# A minibinder against a HicB family antitoxin

The target is a bacterial antitoxin of the HicB family, or possibly one domain of it. Its binding site combines an aromatic-rich strand with a glycine-rich turn that leads into a helix.

Target sequence: MSSRSGKFVLRIPADMHESLSAMARSKKLSLNQLCVSLLADGLKAKVQDPEPAFFEDLRALSLQLKKHFGPTLCGTALFGSYATGDATSASDIDLLIVLNRGTPIERSLYKWWDDNVIWYEGATLNPHFVNIPDDAERAGGLWLEVATAGRILYESGSALTDLFKKIKELIDEGRVRRYTSNGHSYWIWR

Starting binder sequence: MSVEEYADEWAEEQIMENFGSKSPYLLNIRLTVEKNDDGSYTAILKVKYYYEPEWDEFTTTFTLEQ

Here is the predicted structure of the unmutated complex.
């Protein structure tokens, strides 16, 4: 048998075997088909970056949001696993939607989103409505994460770019640090 | 153990105990440590959860051995 055939032996615990068999049955797949799907998902998570068309679809959505919110929309940014390259087929697309200071962030915004935004691409689009912070030093963990690992899709003028630059300067000065403990990661201001 | 290490460990315990069910990036976390006149230290941890208007505050006073 060649070292590069599509066939090999995998030994797994009996309870894992039973779980995979039950899942395959539920999804109307053979055991082999399910396992191939799970392995493909795992390989995707390790090596795939979003395609350029994906970003164009998000920019088009941002223009739709600008049309609805008008001057109230400060910008949009991608963050989370799709921005960091860690996304899997099960990952949501995390979208930051930034509204002017003083705009109430209420459940009616999320109701409007559910009723009006249509997204047919494979992954679920997960909106996060926020106000721009008063200044960089008031930024919480969300803003710190988006500033360091996110990608701006749309902004009015340079509002997000300017804020992210100031946030990055404060991080470089040691004013705030990311801490990781027991699989949890926190931003802590000093 | 340093002052900073002690305060960090204490702060992480408070965060996990009181906010362990929250997404970490939905928190705004402020930690300060001040040296008291008697040589002890006071750590003040302030945490805001994004969806709540109020800040929570936790305080401890400690001394380092030796």
């Amino acid at each position: 048998m060649s070292s590069r055939s599509g066939k090999f032996v995998l030994r797994i615990p009996a309870d894992m075997h039973e779980s995979l068999s039950a899942m395959a049955r539920s999804k109307k797949l053979s055991l082999n088909q399910l396992c191939v799907s799970l392995l493909a998902d795992g390989l995707k998570a390790k090596v795939q970056d979003p395609e350029p068309a994906f970003f164009e679809d998000l920019r088009a959505l941002s223009l739709q949001l600008k049309k609805h919110f008008g001057p109230t929309l400060c910008g949009t940014a991608l963050f989370g696993s799709y921005a960091t390259g860690d996304a899997t087929s099960a990952s949501d697309i995390d979208l930051l939607i930034v509204l002017n200071r003083g705009t109430p962030i209420e459940r009616s915004l999320y109701k409007w989103w559910d009723d009006n935004v249509i997204w047919y691409e494979g992954a679920t689009l997960n909106p996060h409505f926020v106000n721009i912070p008063d200044d960089a030093e008031r930024a919480g963990g969300l803003w710190l994460e988006v500033a360091t690992a996110g990608r701006i899709l749309y902004e009015s003028g340079s509002a997000l770019t300017d804020l992210f630059k100031k946030i990055k300067e404060l991080i470089d000065e040691g004013r705030v640090r990311r801490y990781t403990s027991n699989g949890h990661s926190y931003w802590i201001w000093r | 153990m340093s002052v900073e290490e002690y305060a960090d460990e204490w702060a992480e315990e408070q965060i996990m105990e009181n906010f362990g069910s929250k997404s970490p990036y939905l928190l705004n976390i402020r930690l300060t440590v001040e040296k008291n006149d008697d040589g002890s230290y006071t750590a003040i941890l302030k945490v805001k959860y994004y969806y709540e208007p109020e800040w929570d505050e936790f305080t401890t006073t400690f001394t380092l051995e030796q």

The binder has 66 residues, so all higher residue numbers belong to the target. Its first strand makes backbone hydrogen bonds with target Gly141 and Trp189, while its first helix lies against Tyr179, Ser181 and Tyr186.

All structures are computed, and each change in binding reflects a prediction model's assessment of the interface, not a measurement. Every variant is built on and compared with the baseline, the best design up to that point.

## Leu27→His and Ile29→Met

On the binder's first strand, Leu27 pairs its backbone with target Gly141, while Ile29 pairs with Trp189 and rests against Tyr186 and Ile188. Predicted binding is reduced.

Both new residues keep these contacts. Elsewhere, binder Tyr25 leaves Phe79 and Tyr50 loses its hydrogen bond to Phe129, although other contacts form. The cost may lie in this rearrangement.

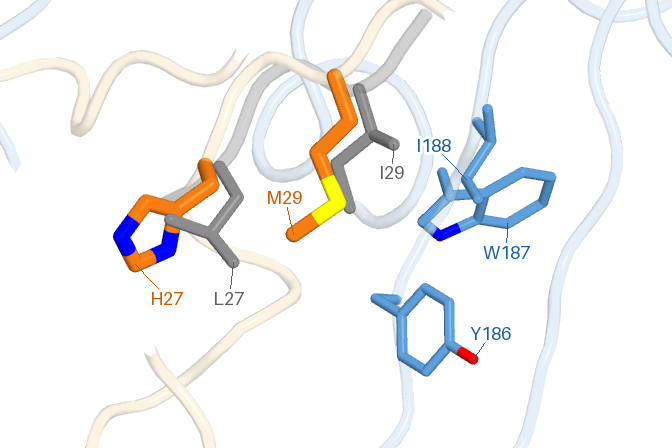
Ile29→Met and Leu27→His near target Tyr186, Trp187 and Ile188, with old side chains gray, new ones orange and target residues blue. Throughout, dashed lines are the polar contacts of just the one model drawn; a bond that most other predictions lack is treated as absent in the text.

## Met16→Ile, Asn28→Gln and Ile29→Leu

Helical Met16 has no steady target contact. Asn28 lies against Gly140 and hydrogen-bonds to the Arg138 backbone, and Ile29 sits on Tyr186 and Ile188. The modelled interaction gets much weaker.

Leu29 adds Trp187 to its partners and Ile16 grazes Ser181 and Asn182, but Gln28 only brushes Arg138. Binder Glu12 and Tyr50 also lose hydrogen bonds. Glutamine's extra methylene may place its amide poorly for the turn.

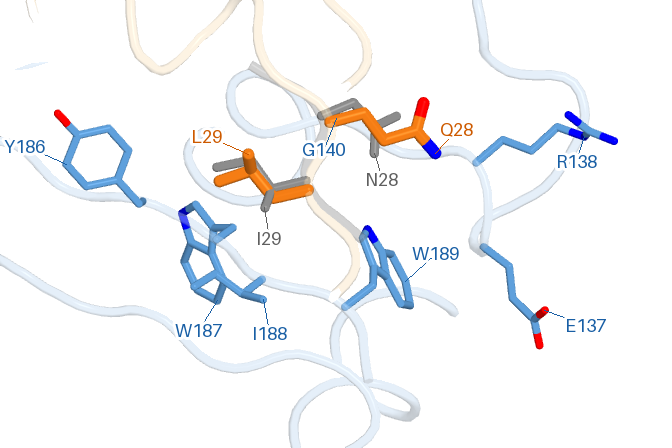
Ile29→Leu and Asn28→Gln, with target Arg138, Gly140, Tyr186 and Ile188.

## Asn28→Asp and Tyr50→Glu

Asn28 contacts target Arg138 and Gly140, while Tyr50, in a binder loop, touches Val130 and hydrogen-bonds to the Phe129 backbone. The pair is predicted to boost binding, and both substitutions enter the baseline.

Asp28 keeps only the Gly140 contact. Glu50 settles against Gly140 and Leu142 and hydrogen-bonds to both backbones. A carboxylate plausibly suits the backbone NH groups exposed at the start of a helix, though neither substitution is tested alone.

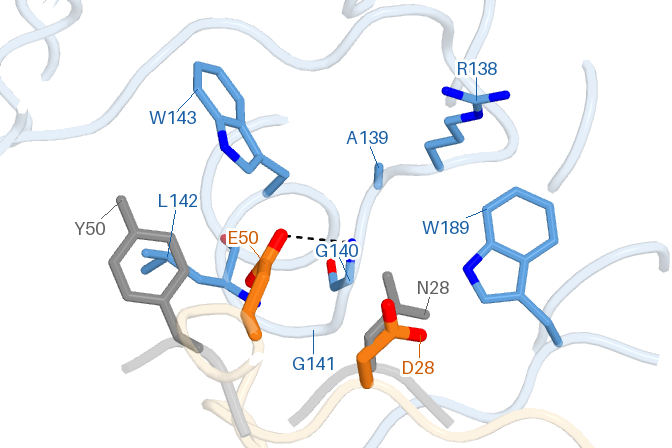
Tyr50→Glu and Asn28→Asp beside target Gly140, Gly141, Leu142 and Trp143.

## Gly20→Ser, Pro24→Leu and Tyr25→Pro

In the loop after the binder's first helix, Gly20 grazes target His184 and Pro24 rests on His184 and Tyr186. Tyr25 touches Phe79 and Glu145 and makes backbone hydrogen bonds with Leu142 and Ser185. Predicted binding is sharply reduced.

The model finds no reliable placement for the binder. Glycine and proline strongly influence backbone shape, so these substitutions may together distort the loop.

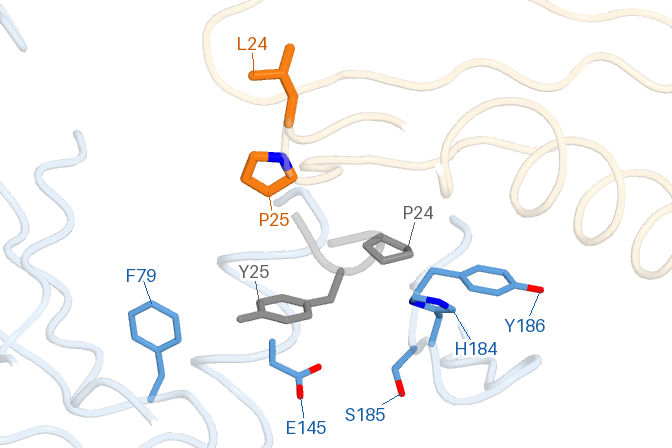
Tyr25→Pro and Pro24→Leu overlaid on the baseline pose, near target Phe79, Glu145 and Tyr186.

## Arg30→Asn, Leu31→Tyr and Glu50→Trp

Arg30 lies on target Trp189 and hydrogen-bonds to the backbones of Glu137 and Ala139. Leu31 touches Ile188 and pairs with Trp189, and Glu50 engages the turn. This combination is expected to hurt badly.

No dependable complex emerges. Asparagine lacks arginine's reach and tryptophan lacks glutamate's hydrogen-bond acceptors, so two polar anchors probably disappear at once.

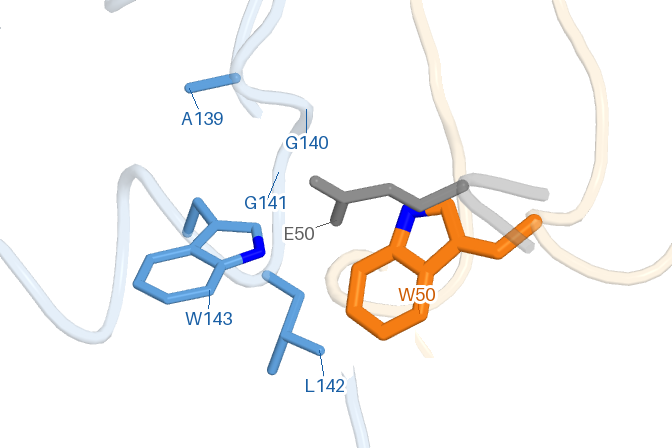
Glu50→Trp overlaid on the baseline pose, near target Gly140, Gly141 and Leu142.

## Met1→Gln and Tyr25→Pro

The binder's terminal Met1 makes no lasting target contact, whereas Tyr25 touches Phe79 and Glu145 and bonds to Leu142 and Ser185. The modelled interaction becomes far weaker.

The binder's position is uncertain, and Pro25 is the likelier cause. Proline has neither an aromatic ring nor a backbone NH, and its restricted geometry may not suit the loop in this baseline.

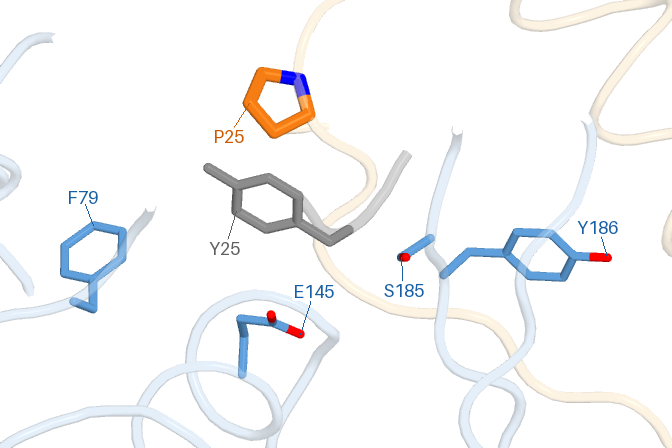
Tyr25→Pro overlaid on the baseline pose, with target Phe79, Glu145, Ser185 and Tyr186.

## Glu12→Asp, Lys22→Phe and Ile29→Met

Helical Glu12 hydrogen-bonds to target Ser181 and touches Tyr186, loop residue Lys22 skims His184, and Ile29 meets Tyr186 and Ile188. These substitutions are predicted to diminish binding.

Asp12 hydrogen-bonds to Ser181 and Tyr186 but no longer packs against them, while Phe22 and Met29 repeat the old contacts. Binder Leu31 loses Ile188 and Glu50 loses Gly140, suggesting a looser fit.

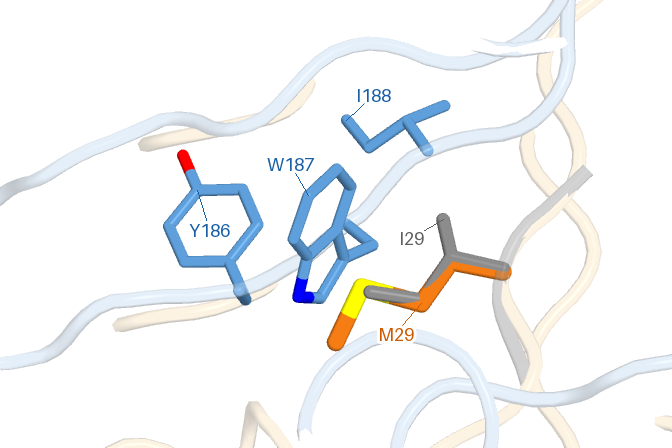
Ile29→Met beside target Tyr186, Trp187 and Ile188.

## Leu26→Ile, Leu27→Met and Ile29→Val

Loop residue Leu26 leans on target Leu142, Leu27 pairs with Gly141, and Ile29 covers Tyr186 and Ile188. Predicted binding drops steeply.

The model cannot dock this variant with confidence, leaving no contacts to explain the result. All three positions remain hydrophobic, so side-chain shape may matter here.

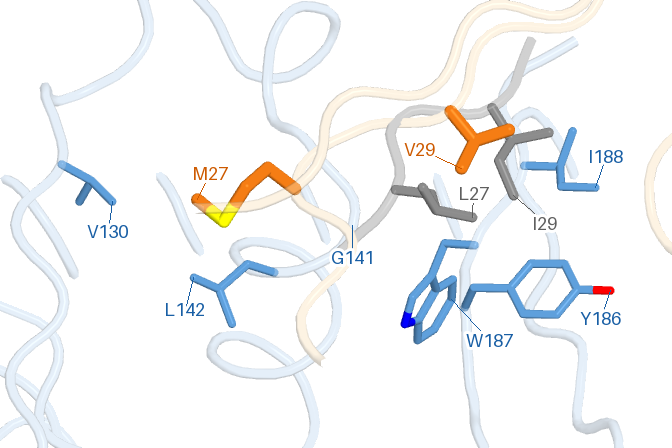
Ile29→Val and Leu27→Met, with target Gly141, Leu142, Tyr186 and Ile188.

## Asp8→Trp, Arg30→Ser and Glu50→Val

Helical Asp8 forms a salt bridge with target Arg190 and a hydrogen bond with Tyr179. Arg30 and Glu50 both bond to the backbone around the target's turn. The modelled interaction weakens greatly.

No convincing bound arrangement is found. Each substitution removes a charged group that makes polar contacts, a likely burden whose shares cannot be separated.

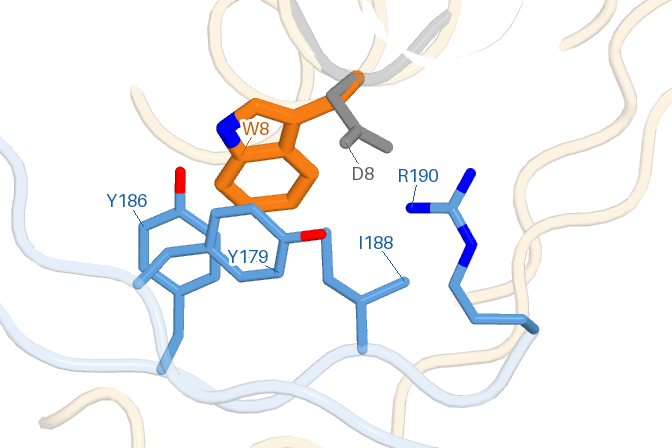
Asp8→Trp overlaid on the baseline pose, near target Tyr179 and Arg190.

## Glu12→Gln, Tyr25→Phe and Asp28→Glu

Glu12 bonds to target Ser181, Tyr25 reaches Phe79 and Glu145, and Asp28 sits against Gly140. The set is expected to hurt binding considerably.

Gln12 shifts to Tyr179 and Tyr186, Phe25 contacts only Leu142, and Glu28 merely grazes Arg138. Binder Glu50 also loses Gly140. New helix contacts with Ile188 and Asn182 apparently cannot offset a poorer fit at the turn.

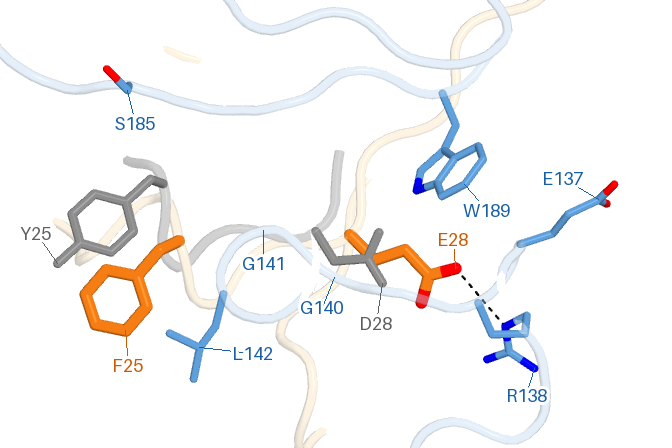
Tyr25→Phe and Asp28→Glu, with target Arg138, Gly140, Leu142 and Ser185.

## Gly20→Ser and Tyr25→Pro

Gly20 makes glancing contact with target His184, while Tyr25 links the same binder loop to Phe79, Leu142, Glu145 and Ser185. Predicted binding is greatly reduced.

The binder again has no well-defined position. Pro25 is common to three such results, which suggests that this version of the loop accommodates it poorly.

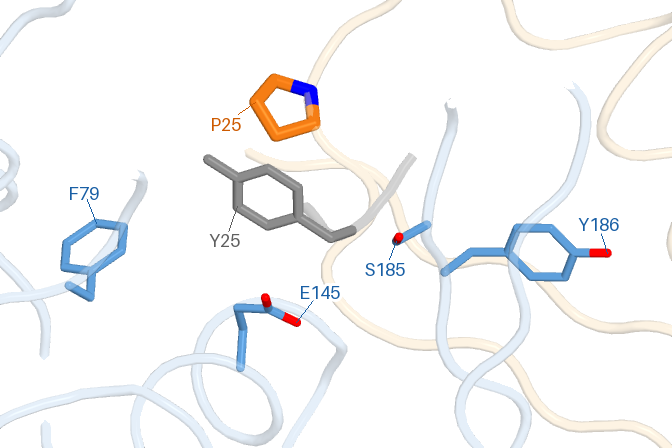
Tyr25→Pro overlaid on the baseline pose, near target Phe79, Glu145 and Ser185.

## Tyr25→His and Asp28→Asn

Tyr25 has its ring against target Phe79 and Glu145, and Asp28 contacts Gly140. Predicted binding is essentially unchanged, and the baseline stays.

His25 keeps Glu145 and Ser185 but loses Phe79 and Leu142. Asn28 regains its hydrogen bond to Arg138, while Glu50 loses its bond to Leu142. Gains and losses may balance, and a charge at position 28 appears dispensable.

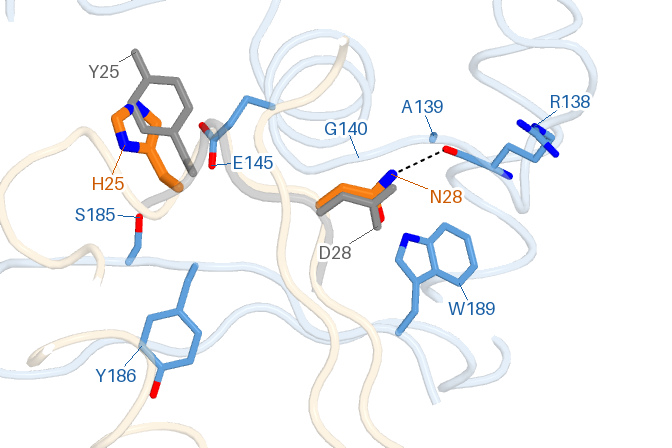
Tyr25→His and Asp28→Asn, with target Arg138, Gly140, Glu145 and Ser185.

## Glu12→Asn, Leu27→Ile and Asp28→Gln

Glu12 contacts target Ser181 and Tyr186, Leu27 pairs with Gly141, and Asp28 touches Gly140. Together the substitutions are predicted to diminish binding severely.

Asn12 still bonds to Ser181 but trades Tyr186 for Tyr179, and Gln28 stays on Gly140. Ile27 touches Tyr186 and loses the Gly141 bond, while binder Tyr25 and Leu26 give up contacts with Leu142. The start of the strand seems to peel away from the target.

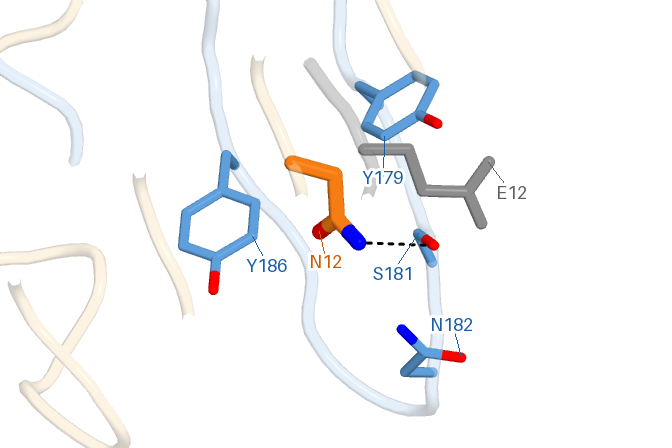
Glu12→Asn near target Tyr179, Ser181, Asn182 and Tyr186.

## Met16→Lys, Leu27→Asn and Arg30→Met

In this baseline Met16 rests on target His184 and Tyr186. Leu27 pairs with Gly141, and Arg30 spans Trp189, Glu137 and Ala139. The modelled interaction is much weaker.

No trustworthy docking results. Methionine could cover tryptophan but cannot replace arginine's hydrogen bonds, and polar residues at 16 and 27 may add to the loss.

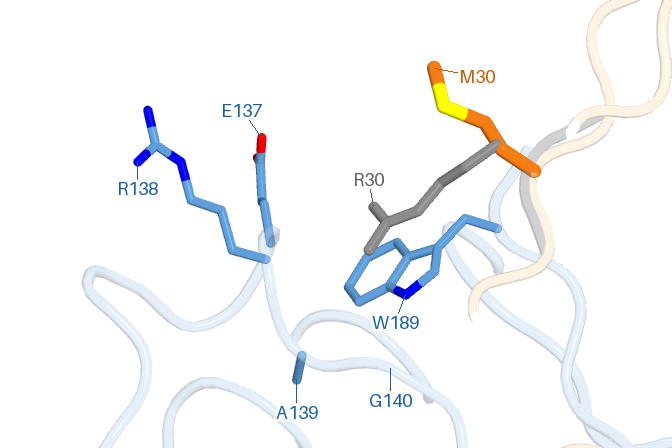
Arg30→Met overlaid on the baseline pose, near target Glu137, Ala139 and Trp189.

## Phe19→Tyr, Leu26→Gly and Asp37→Ser

Helical Phe19 and loop residue Asp37 make no steady target contact, while Leu26 leans on Leu142. Predicted binding is improved, and all three substitutions join the baseline.

Tyr19 and Ser37 remain off the interface, and Gly26 only skims Gly141 and Leu142, so these contacts do not explain the gain. Glycine may let the loop adopt a more comfortable conformation, but its effect is not isolated.

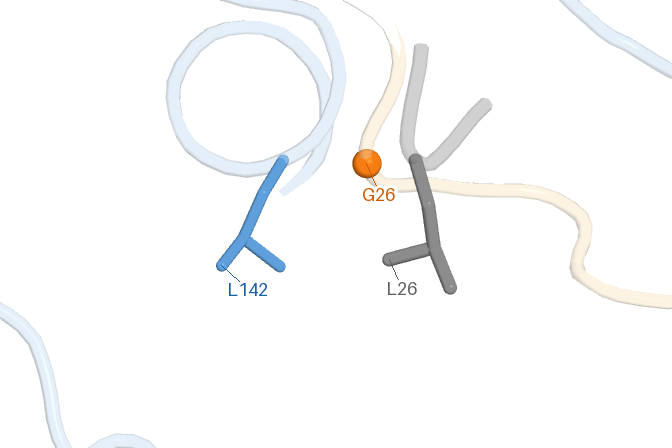
Leu26→Gly beside target Leu142.

## Gly20→Ser and Pro24→Leu

Gly20 now has no persistent target contact, and Pro24 only brushes Ser185. The pair is expected neither to help nor to hurt, and is not carried forward.

Ser20 stays clear of the target and Leu24 gains Tyr186. That gain may be offset as binder Tyr25 loses Phe79 and Tyr51 loses a hydrogen bond to Asn131.

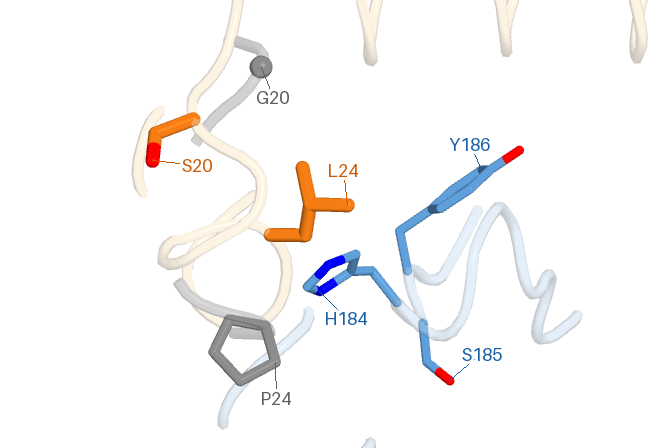
Pro24→Leu and Gly20→Ser near target His184, Ser185 and Tyr186.

## Tyr25→Pro and Ser40→Thr

Tyr25 now lies against target Phe79, Leu142 and Glu145, while Ser40, on the binder's second strand, has no steady contact. Predicted binding stays about the same, and the baseline is retained.

Pro25 gives up the ring contacts but makes a backbone hydrogen bond with Leu142, and Thr40 stays off the interface. The contrast with the earlier Pro25 variants suggests that neighboring Gly26 supplies the flexibility to accommodate proline.

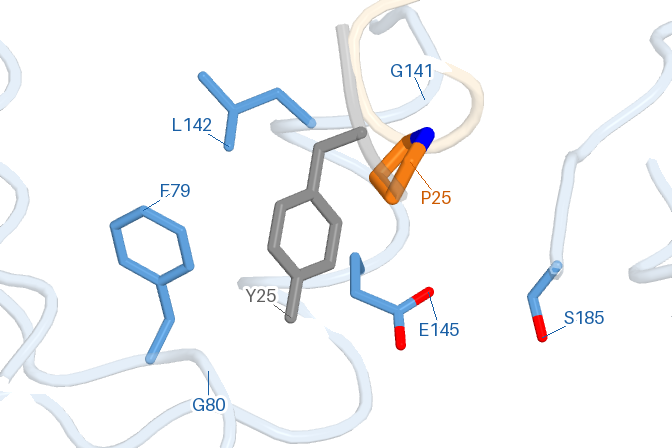
Tyr25→Pro with target Phe79, Gly141, Leu142 and Glu145.

## What the predictions favor

The best design carries Phe19→Tyr, Leu26→Gly, Asn28→Asp, Asp37→Ser and Tyr50→Glu. Its interface is modelled with confidence, and its predicted binding is improved over the start.

Final binder sequence: MSVEEYADEWAEEQIMENYGSKSPYGLDIRLTVEKNSDGSYTAILKVKYEYEPEWDEFTTTFTLEQ

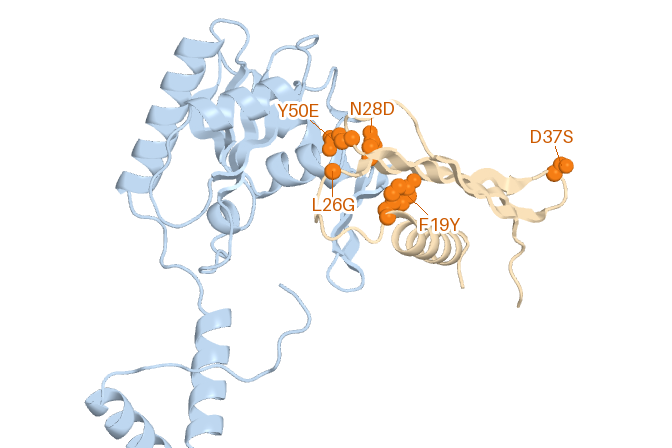
The final complex, with the target pale blue, the binder pale orange and side chains that differ from the start as orange spheres.

The predictions favor a binder strand that pairs with target Gly141 and Trp189 through Leu27, Ile29 and Leu31, the last two placing hydrophobic side chains on Ile188. On the helix, acidic Asp8 and Glu12 meet Arg190 and Ser181, while nonpolar Ile15 and Met16 cover Tyr186.

At the target's turn, they favor side chains that complement its backbone: Arg30 for Glu137 and Ala139, Glu50 for Gly140 through Leu142, and a short Asp or Asn at 28. Binder Tyr51 adds hydrogen bonds to Asn131 and Trp143. The loop before the strand appears more forgiving with glycine at 26.

Because substitutions come in groups, the cautions are inferences. The predictions argue against lengthening residue 28, replacing Glu12, Arg30 or Glu50, placing proline at 25 beside Leu26, and making even conservative swaps at Leu27 or Ile29.